Researcher: The target is an EfeO-type cupredoxin-like domain-containing protein from unclassified Chloroflexota: MALACAPATQSAVAPPIPGAPEVIVIATEMRFSPGEVVLPAREVNLTVRNTGSLPHDLTVPGLGIYLLVQPGQAVTTGLRDLPRGRYDGQCGIQGHAAAGMAVAITVE

The starting design is a 76-residue minibinder: SEEFYRMLEAAGFSSIEVLEEFFEEVAQHLSSEESVKKVFREVVENVVEDHPEFAGDVDRYVEEFYELYLEWLRSQ

The predicted pose of the binder on its target:
Amino acid sequence: MALACAPATQSAVAPPIPGAPEVIVIATEMRFSPGEVVLPAREVNLTVRNTGSLPHDLTVPGLGIYLLVQPGQAVTTGLRDLPRGRYDGQCGIQGHAAAGMAVAITVE
Amino acid sequence: SEEFYRMLEAAGFSSIEVLEEFFEEVAQHLSSEESVKKVFREVVENVVEDHPEFAGDVDRYVEEFYELYLEWLRSQ
């Protein structure tokens, strides 16, 4: 149970929540698509799919999200009871955020 | 060209250090001209999507990007 003090590499992936909506974020070379993402606060299945040739991650420290996704892979995690608000997400791989690999997250 | 370097700056490569970190990662994971150019093309296409003033020169930007990468490789 890695709450606010989770290590920097990757958080535990929780099982998908049956019946919860799915939100899909695509990681490509130096971009997340969409650049603005809305997550339902109550329950959501968040999927990150890496369609590029380099490793990418989705790091959202304010929500404790740290998901490493290798080239060609997809990772899904079930999220519940997220605090409402706006959060900055980025790719935590060295150099990727500096090259503009970021996403705006809104929990509502 | 000066336009190419402005395109790189728009992509977030605002300093030589950021660009070199990117080149190091590319070299670490990819070895073929085809695979490297594929990555550079995706970067360029993403820039053009946000900055349409760079549209129309994607192929040329990819070639300049690769030439710069090769120059960096020779300096390592």
């Amino acid at each position: 149970m890695a709450l606010a003090c989770a290590p920097a590499t990757q958080s535990a992936v929780a099982p998908p929540i049956p019946g919860a909506p799915e939100v899909i974020v695509i990681a490509t070379e130096m971009r997340f698509s969409p650049g603005e993402v809305v997550l339902p606060a109550r329950e959501v299945n968040l999927t990150v799919r890496n369609t590029g040739s380099l490793p990418h991650d989705l790091t959202v420290p304010g929500l404790g999200i740290y998901l490493l996704v290798q080239p060609g892979q997809a990772v899904t995690t079930g999220l519940r009871d997220l605090p409402r608000g706006r959060y900055d997400g980025q790719c935590g791989i060295q150099g990727h955020a500096a090259a503009g690999m970021a996403v705006a997250i809104t929990v509502e | 060209s000066e336009e190419f370097y402005r395109m790189l700056e728009a992509a977030g490569f605002s300093s030589i250090e950021v660009l070199e970190e990117f080149f190091e990662e590319v070299a670490q994971h990819l070895s073929s001209e085809e695979s490297v150019k594929k990555v550079f093309r995706e970067v360029v296409e993403n820039v053009v999507e946000d900055h349409p003033e760079f549209a129309g020169d994607v192929d040329r930007y990819v070639e300049e990007f690769y030439e710069l990468y090769l120059e960096w490789l020779r300096s390592q």

Where do they meet?

Modeller: The binder's second and third helices lie against a mostly loop-built surface of the target, spanning Thr28 to Arg31, Thr51 to Pro55, and Ile93 to Ala99. All structures and outcomes here come from computation, and none from measurement.

Researcher: What about tyrosine in place of Phe13 and phenylalanine in place of Leu30? Both are in binder loops, where Phe13 rests on target Ala99 and Leu30 grazes target Ser53 and Leu54.

Modeller: The variant ranks about level with the start, which stays. Tyr13 keeps the Ala99 contact and Phe30 settles against Ser53 and Leu54, but binder Val39 leaves target Glu29. Gains and losses may cancel.

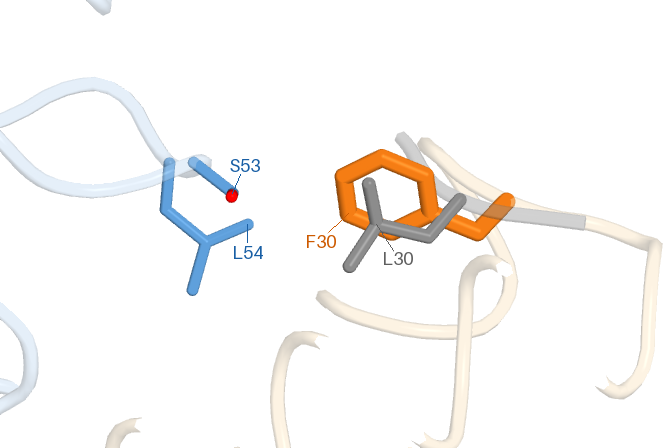
Phenylalanine in place of binder Leu30 near target Ser53 and Leu54, with the old side chain gray, the new one orange and target residues blue. Only one of the repeated predictions is pictured each time, with dashes for its possible hydrogen bonds; some don't hold up in repeat predictions, and the text doesn't count them.

Researcher: And tyrosine in place of Glu21? That second-helix glutamate hardly reaches target Gln94 and Gly95.

Modeller: It is predicted to strengthen binding, giving a new best design so far. Tyr21 lies against both residues. Glycine leaves the backbone exposed, and a flat ring probably covers it better than a flexible, charged side chain.

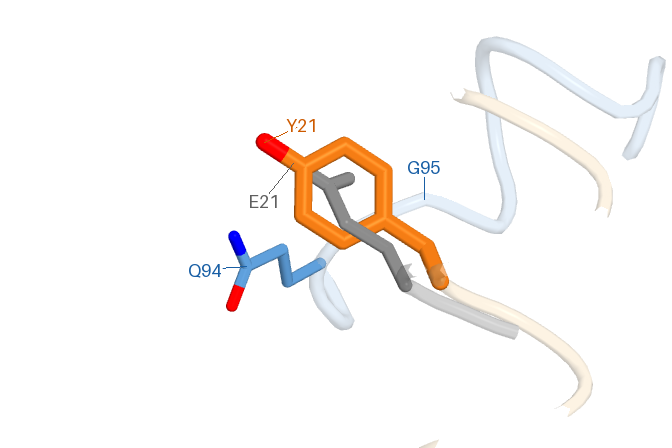
Tyrosine in place of binder Glu21, with target Gln94 and Gly95.

Researcher: One turn along, Glu25 touches target Leu54 and His96 and hydrogen-bonds to the histidine. What does aspartate in place of Glu25 do?

Modeller: Predicted affinity is essentially unchanged, so the glutamate stays. The shorter acid still bonds to His96 but gives up the packing, while binder Leu30 picks up contact with Leu54. Either length appears workable.

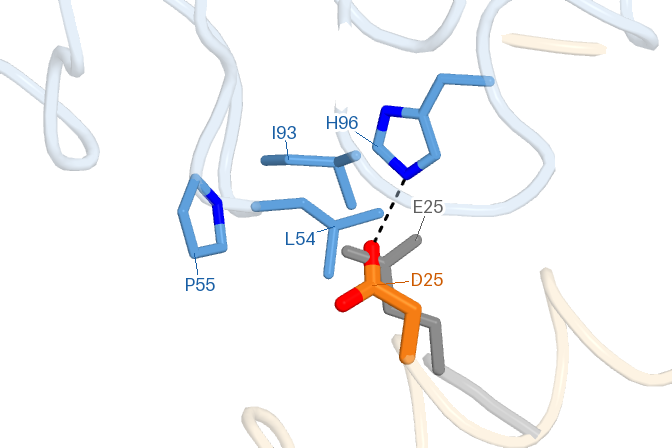
Aspartate in place of binder Glu25, with target Leu54, Pro55, Ile93 and His96.

Researcher: Phe22, on the same helix, sits against target Met30. How does tryptophan in place of Phe22 fare?

Modeller: It is far less likely to bind, by the model, and is dropped. No reliable bound arrangement emerges, so I can only infer that the larger ring does not fit beside Met30.

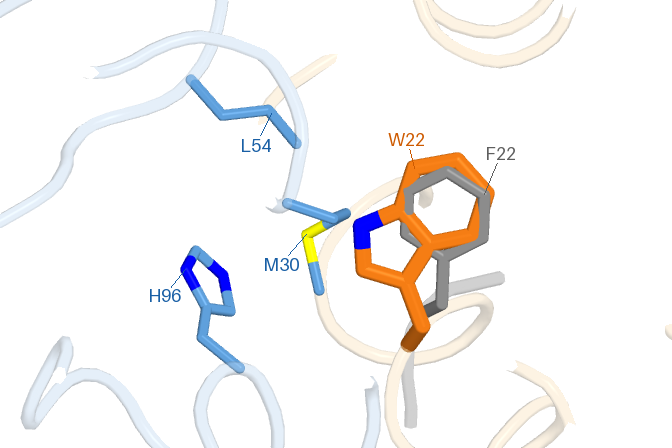
Tryptophan in place of binder Phe22, with target Met30, Leu54 and His96.

Researcher: What about lysine in place of Glu25, the acid that meets target Leu54 and bonds to His96?

Modeller: That swap is expected to reduce affinity sharply, and Glu25 remains. The model cannot place the binder with confidence. A long, positive side chain may suit the surroundings of His96 poorly, where both acids are accommodated.

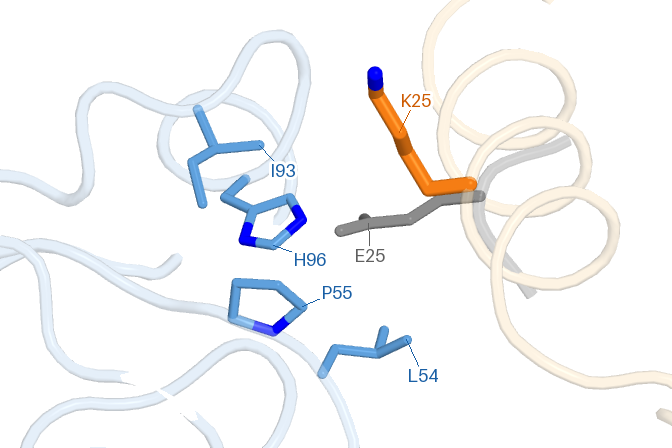
Lysine in place of binder Glu25, with target Leu54, Pro55, Ile93 and His96.

Researcher: On the third helix, Glu42 touches target Glu29, putting like charges together. What happens with arginine in place of Glu42?

Modeller: It ranks about the same as the best design so far and is not kept. Arg42 forms a salt bridge with Glu29, bonds to the backbone of target Thr51 and touches Gly52. Those contacts don't explain the flat result, though exposed salt bridges often gain little over contact with water.

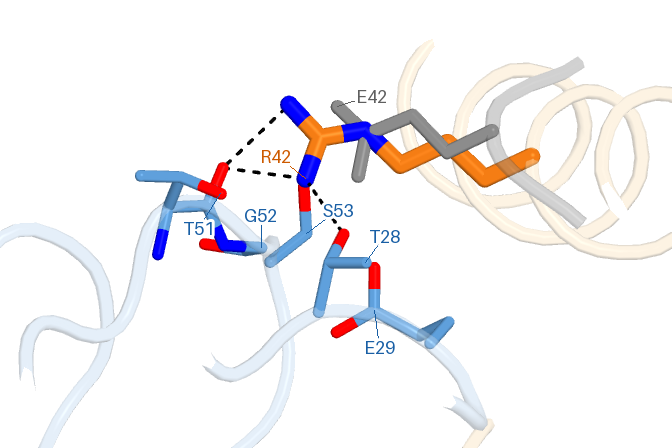
Arginine in place of binder Glu42, with target Thr28, Glu29 and Thr51 to Ser53.

Researcher: And histidine in place of Asn46? This third-helix asparagine hydrogen-bonds to target Thr28 and the Glu29 backbone, and leans on Arg31.

Modeller: The model finds it about equally likely to bind, so Asn46 stays. His46 loses the Thr28 bond but keeps the other contacts, and its backbone bonds to Arg31. One polar group seems able to stand in for the other.

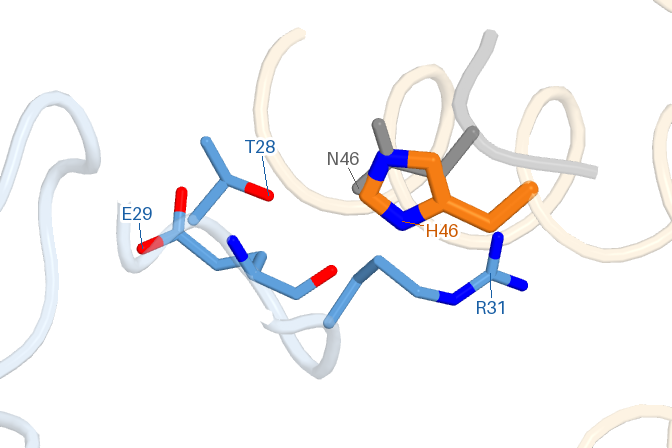
Histidine in place of binder Asn46, with target Thr28, Glu29 and Arg31.

Researcher: In the first helix, Ala11 only brushes target Ala99. What about phenylalanine in place of Ala11?

Modeller: This is predicted to boost binding, and it joins Tyr21 in the best design so far. Phe11 reaches target Met30 and Arg31, and its backbone hydrogen-bonds to Arg31. The ring likely covers nonpolar parts of those long side chains that a methyl group cannot reach.

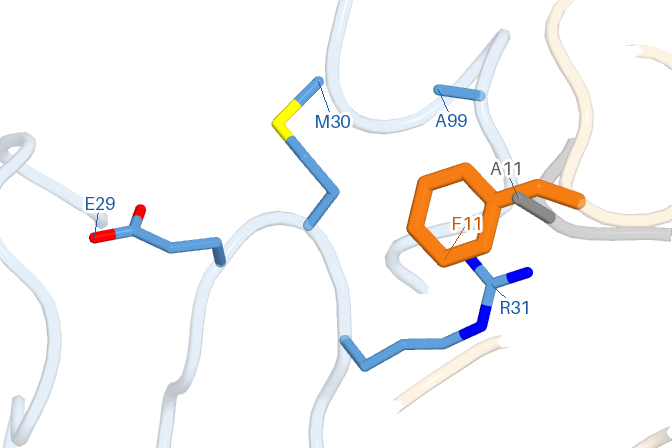
Phenylalanine in place of binder Ala11, with target Glu29, Met30, Arg31 and Ala99.

Researcher: Take leucine in place of Glu25 together with proline in place of Glu42. The first acid meets target Leu54 and His96, and the second sits against target Glu29.

Modeller: Expected affinity hardly moves, and neither swap is carried forward. Leu25 packs against target Leu54 and Pro55, and Pro42 against Glu29. The His96 bond goes, as do binder Asn46's bonds to Thr28 and Glu29. Added nonpolar contact may compensate, which suggests the His96 bond is replaceable.

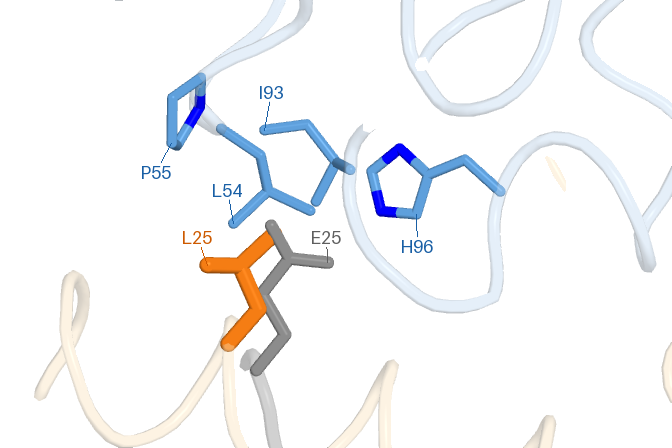
Leucine in place of binder Glu25, with target Leu54, Pro55, Ile93 and His96.

Researcher: Phe22 now contacts both Met30 and Leu54 on the target. What does threonine in place of Phe22 do?

Modeller: It is predicted to weaken binding, so Phe22 stays. Thr22 still touches Met30 but loses Leu54. Taken with the tryptophan variant, this suggests a hydrophobic space that threonine underfills and tryptophan overfills.

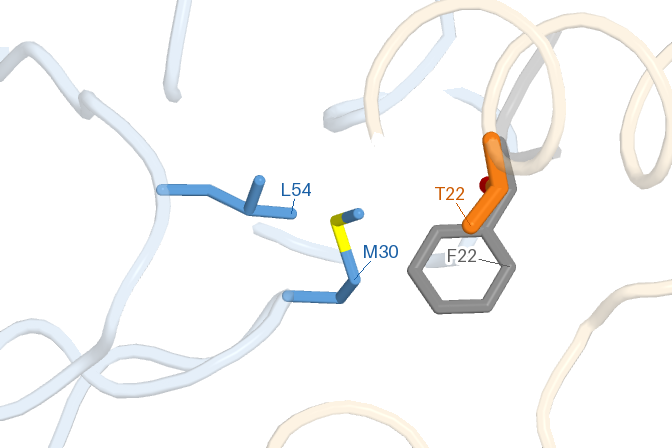
Threonine in place of binder Phe22, with target Met30 and Leu54.

Researcher: How about aspartate in place of Glu25, paired with serine in place of Val39? Glu25 meets target Leu54 and His96, and Val39, on the third helix, rests on target Glu29.

Modeller: The pair ranks higher, and both swaps enter the best design so far. Asp25 holds Leu54 and the His96 bond, while Ser39 adds a hydrogen bond to Glu29. A hydroxyl plausibly suits that carboxylate better than valine does. Aspartate alone made little difference earlier, which points toward serine, though that comparison lacked Phe11.

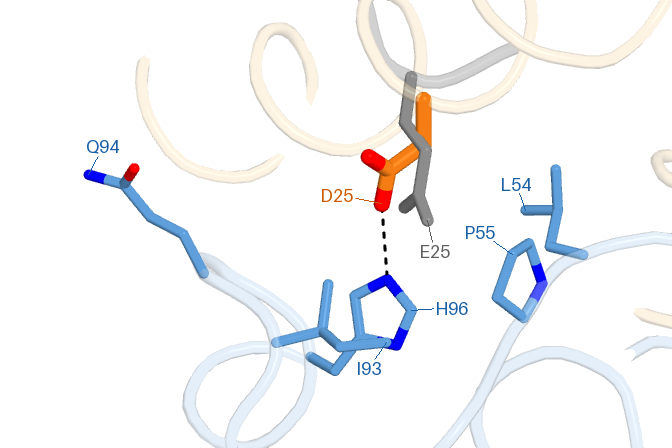
Aspartate in place of binder Glu25, with target Leu54, Pro55, Ile93, Gln94 and His96.

Researcher: Binder Leu30 now lies against target Ser53 and Leu54. What about tryptophan in place of Leu30?

Modeller: The swap is predicted to diminish binding greatly and is set aside. There is no dependable complex to inspect. Phenylalanine was tolerated here in an earlier pair, so the double ring may exceed the available room.

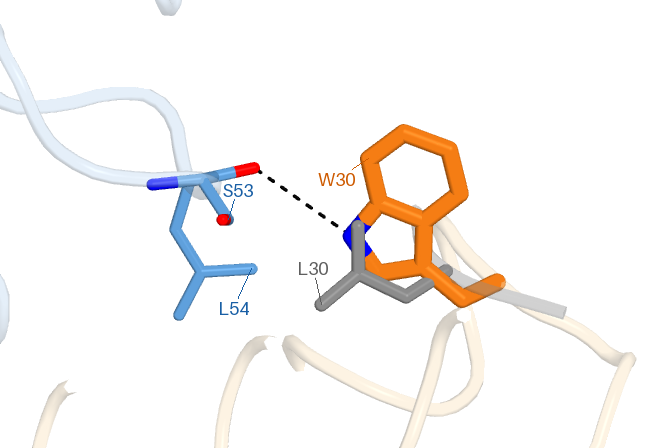
Tryptophan in place of binder Leu30, with target Ser53 and Leu54.

Researcher: And tryptophan in place of Tyr21 with lysine in place of Leu30? Tyr21 covers target Gln94 and Gly95 and hydrogen-bonds to Gln94, while Leu30 meets Ser53 and Leu54.

Modeller: This variant ranks far lower, so both residues stay. Its placement on the target is uncertain. Losing the tyrosine hydroxyl, adding bulk or putting a charge beside Leu54 could each matter, and the two swaps cannot be separated.

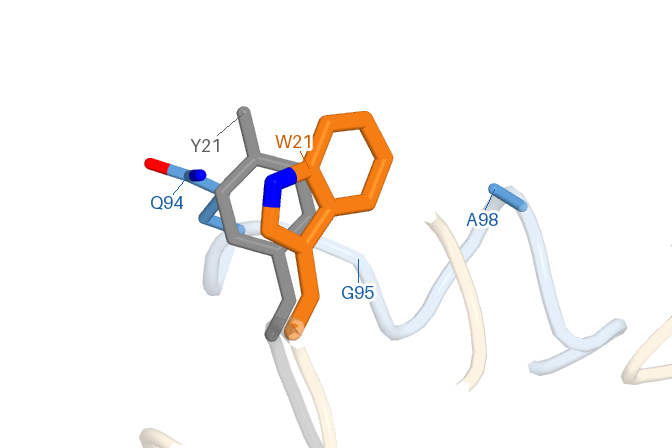
Tryptophan in place of binder Tyr21, with target Gln94, Gly95 and Ala98.

Researcher: What about glutamine in place of Glu42 and alanine in place of Val47, both on the third helix? Glu42 still abuts the like charge of target Glu29, and Val47 has no consistent target contact.

Modeller: Together they are expected to enhance affinity greatly, and both go into the best design so far. Gln42 packs against target Thr28 and Glu29 and bonds to the backbones of Glu29 and Thr51. A neutral amide can donate those bonds without repulsion, but arginine also removed the like charge and gained nothing. Ala47 makes no lasting target contact, yet might alter the binder's own packing, so neither swap gets sole credit.

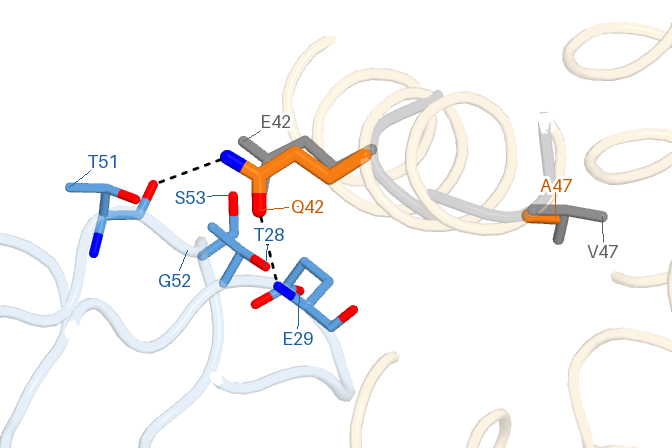
Glutamine in place of binder Glu42 and alanine in place of binder Val47, with target Thr28, Glu29 and Thr51 to Ser53.

Researcher: Consider serine in place of Val18 and lysine in place of Tyr21. On the second helix, Val18 sits against target Ala98 and Ala99, and Tyr21 covers Gln94 and Gly95.

Modeller: By the model, this variant is much less likely to bind, and it is dropped. Ser18 loses steady contact and Lys21 only skims Gln94. Uncovering that stretch of the target is the likely cost, though each swap's share is unknown.

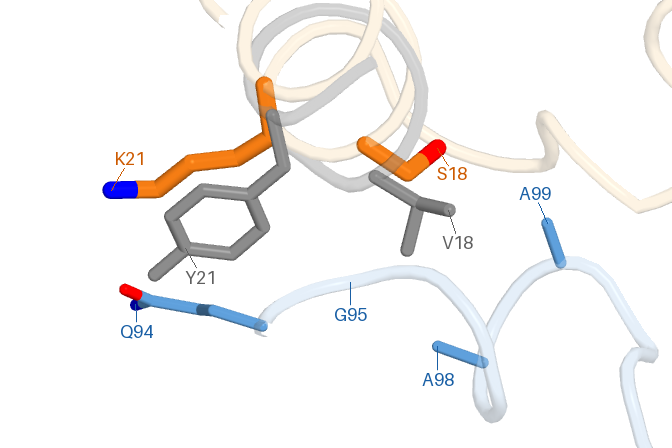
Lysine in place of binder Tyr21 and serine in place of binder Val18, with target Gln94, Gly95, Ala98 and Ala99.

Researcher: And valine in place of Ser39, which touches and hydrogen-bonds to target Glu29?

Modeller: Restoring valine is predicted to weaken binding severely, so Ser39 stays. Val39 touches Glu29 and target Leu54, but the hydrogen bond is gone, and binder Gln42 loses its bonds to the Glu29 and Thr51 backbones. This single swap shows that serine matters in the model, probably both by bonding and by letting Gln42 settle.

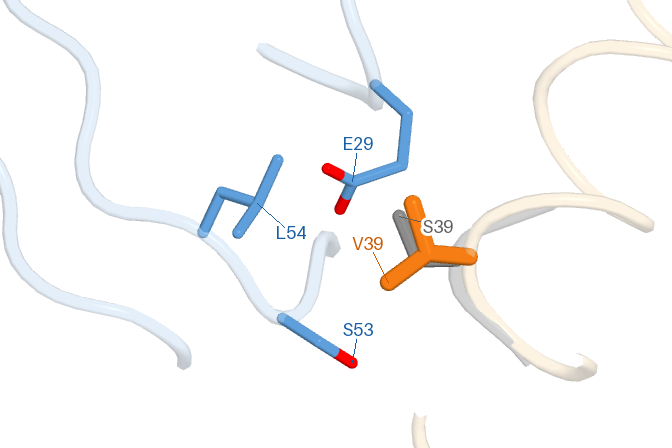
Valine in place of binder Ser39, with target Glu29, Ser53 and Leu54.

Researcher: Which design comes out best overall?

Modeller: The one carrying Phe11, Tyr21, Asp25, Ser39, Gln42 and Ala47. It ranks far higher than the start, with a confidently predicted interface: SEEFYRMLEAFGFSSIEVLEYFFEDVAQHLSSEESVKKSFRQVVENAVEDHPEFAGDVDRYVEEFYELYLEWLRSQ

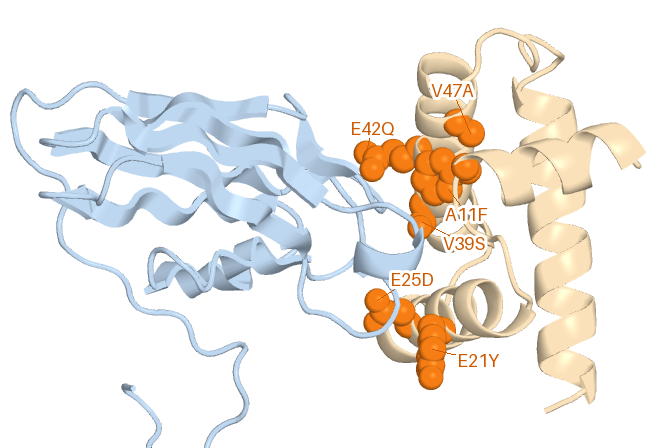
The whole final complex, with the target pale blue, the binder pale orange and side chains that differ from the start as orange spheres.

Researcher: What does this target want from a binder?

Modeller: The predictions favor well-sized hydrophobic contacts beside a neutral polar patch. That means phenylalanine at binder positions 11 and 22 around target Met30, and tyrosine at 21 over Gln94 and Gly95. The favored design also keeps Val18 against target Ala98 and Ala99, and Leu30 against Ser53 and Leu54.

Around target Glu29, they favor serine at binder position 39 and glutamine at 42, the latter seen only alongside Ala47. Position 25, by target His96, takes either acid or, in one paired variant, leucine. Position 46 accepts asparagine or histidine, and binder Asp50 keeps an untested salt bridge to target Arg31.

They argue against tryptophan at binder positions 22 or 30, threonine at 22, lysine at 25, valine at 39, and trading Val18 and Tyr21 together for serine and lysine.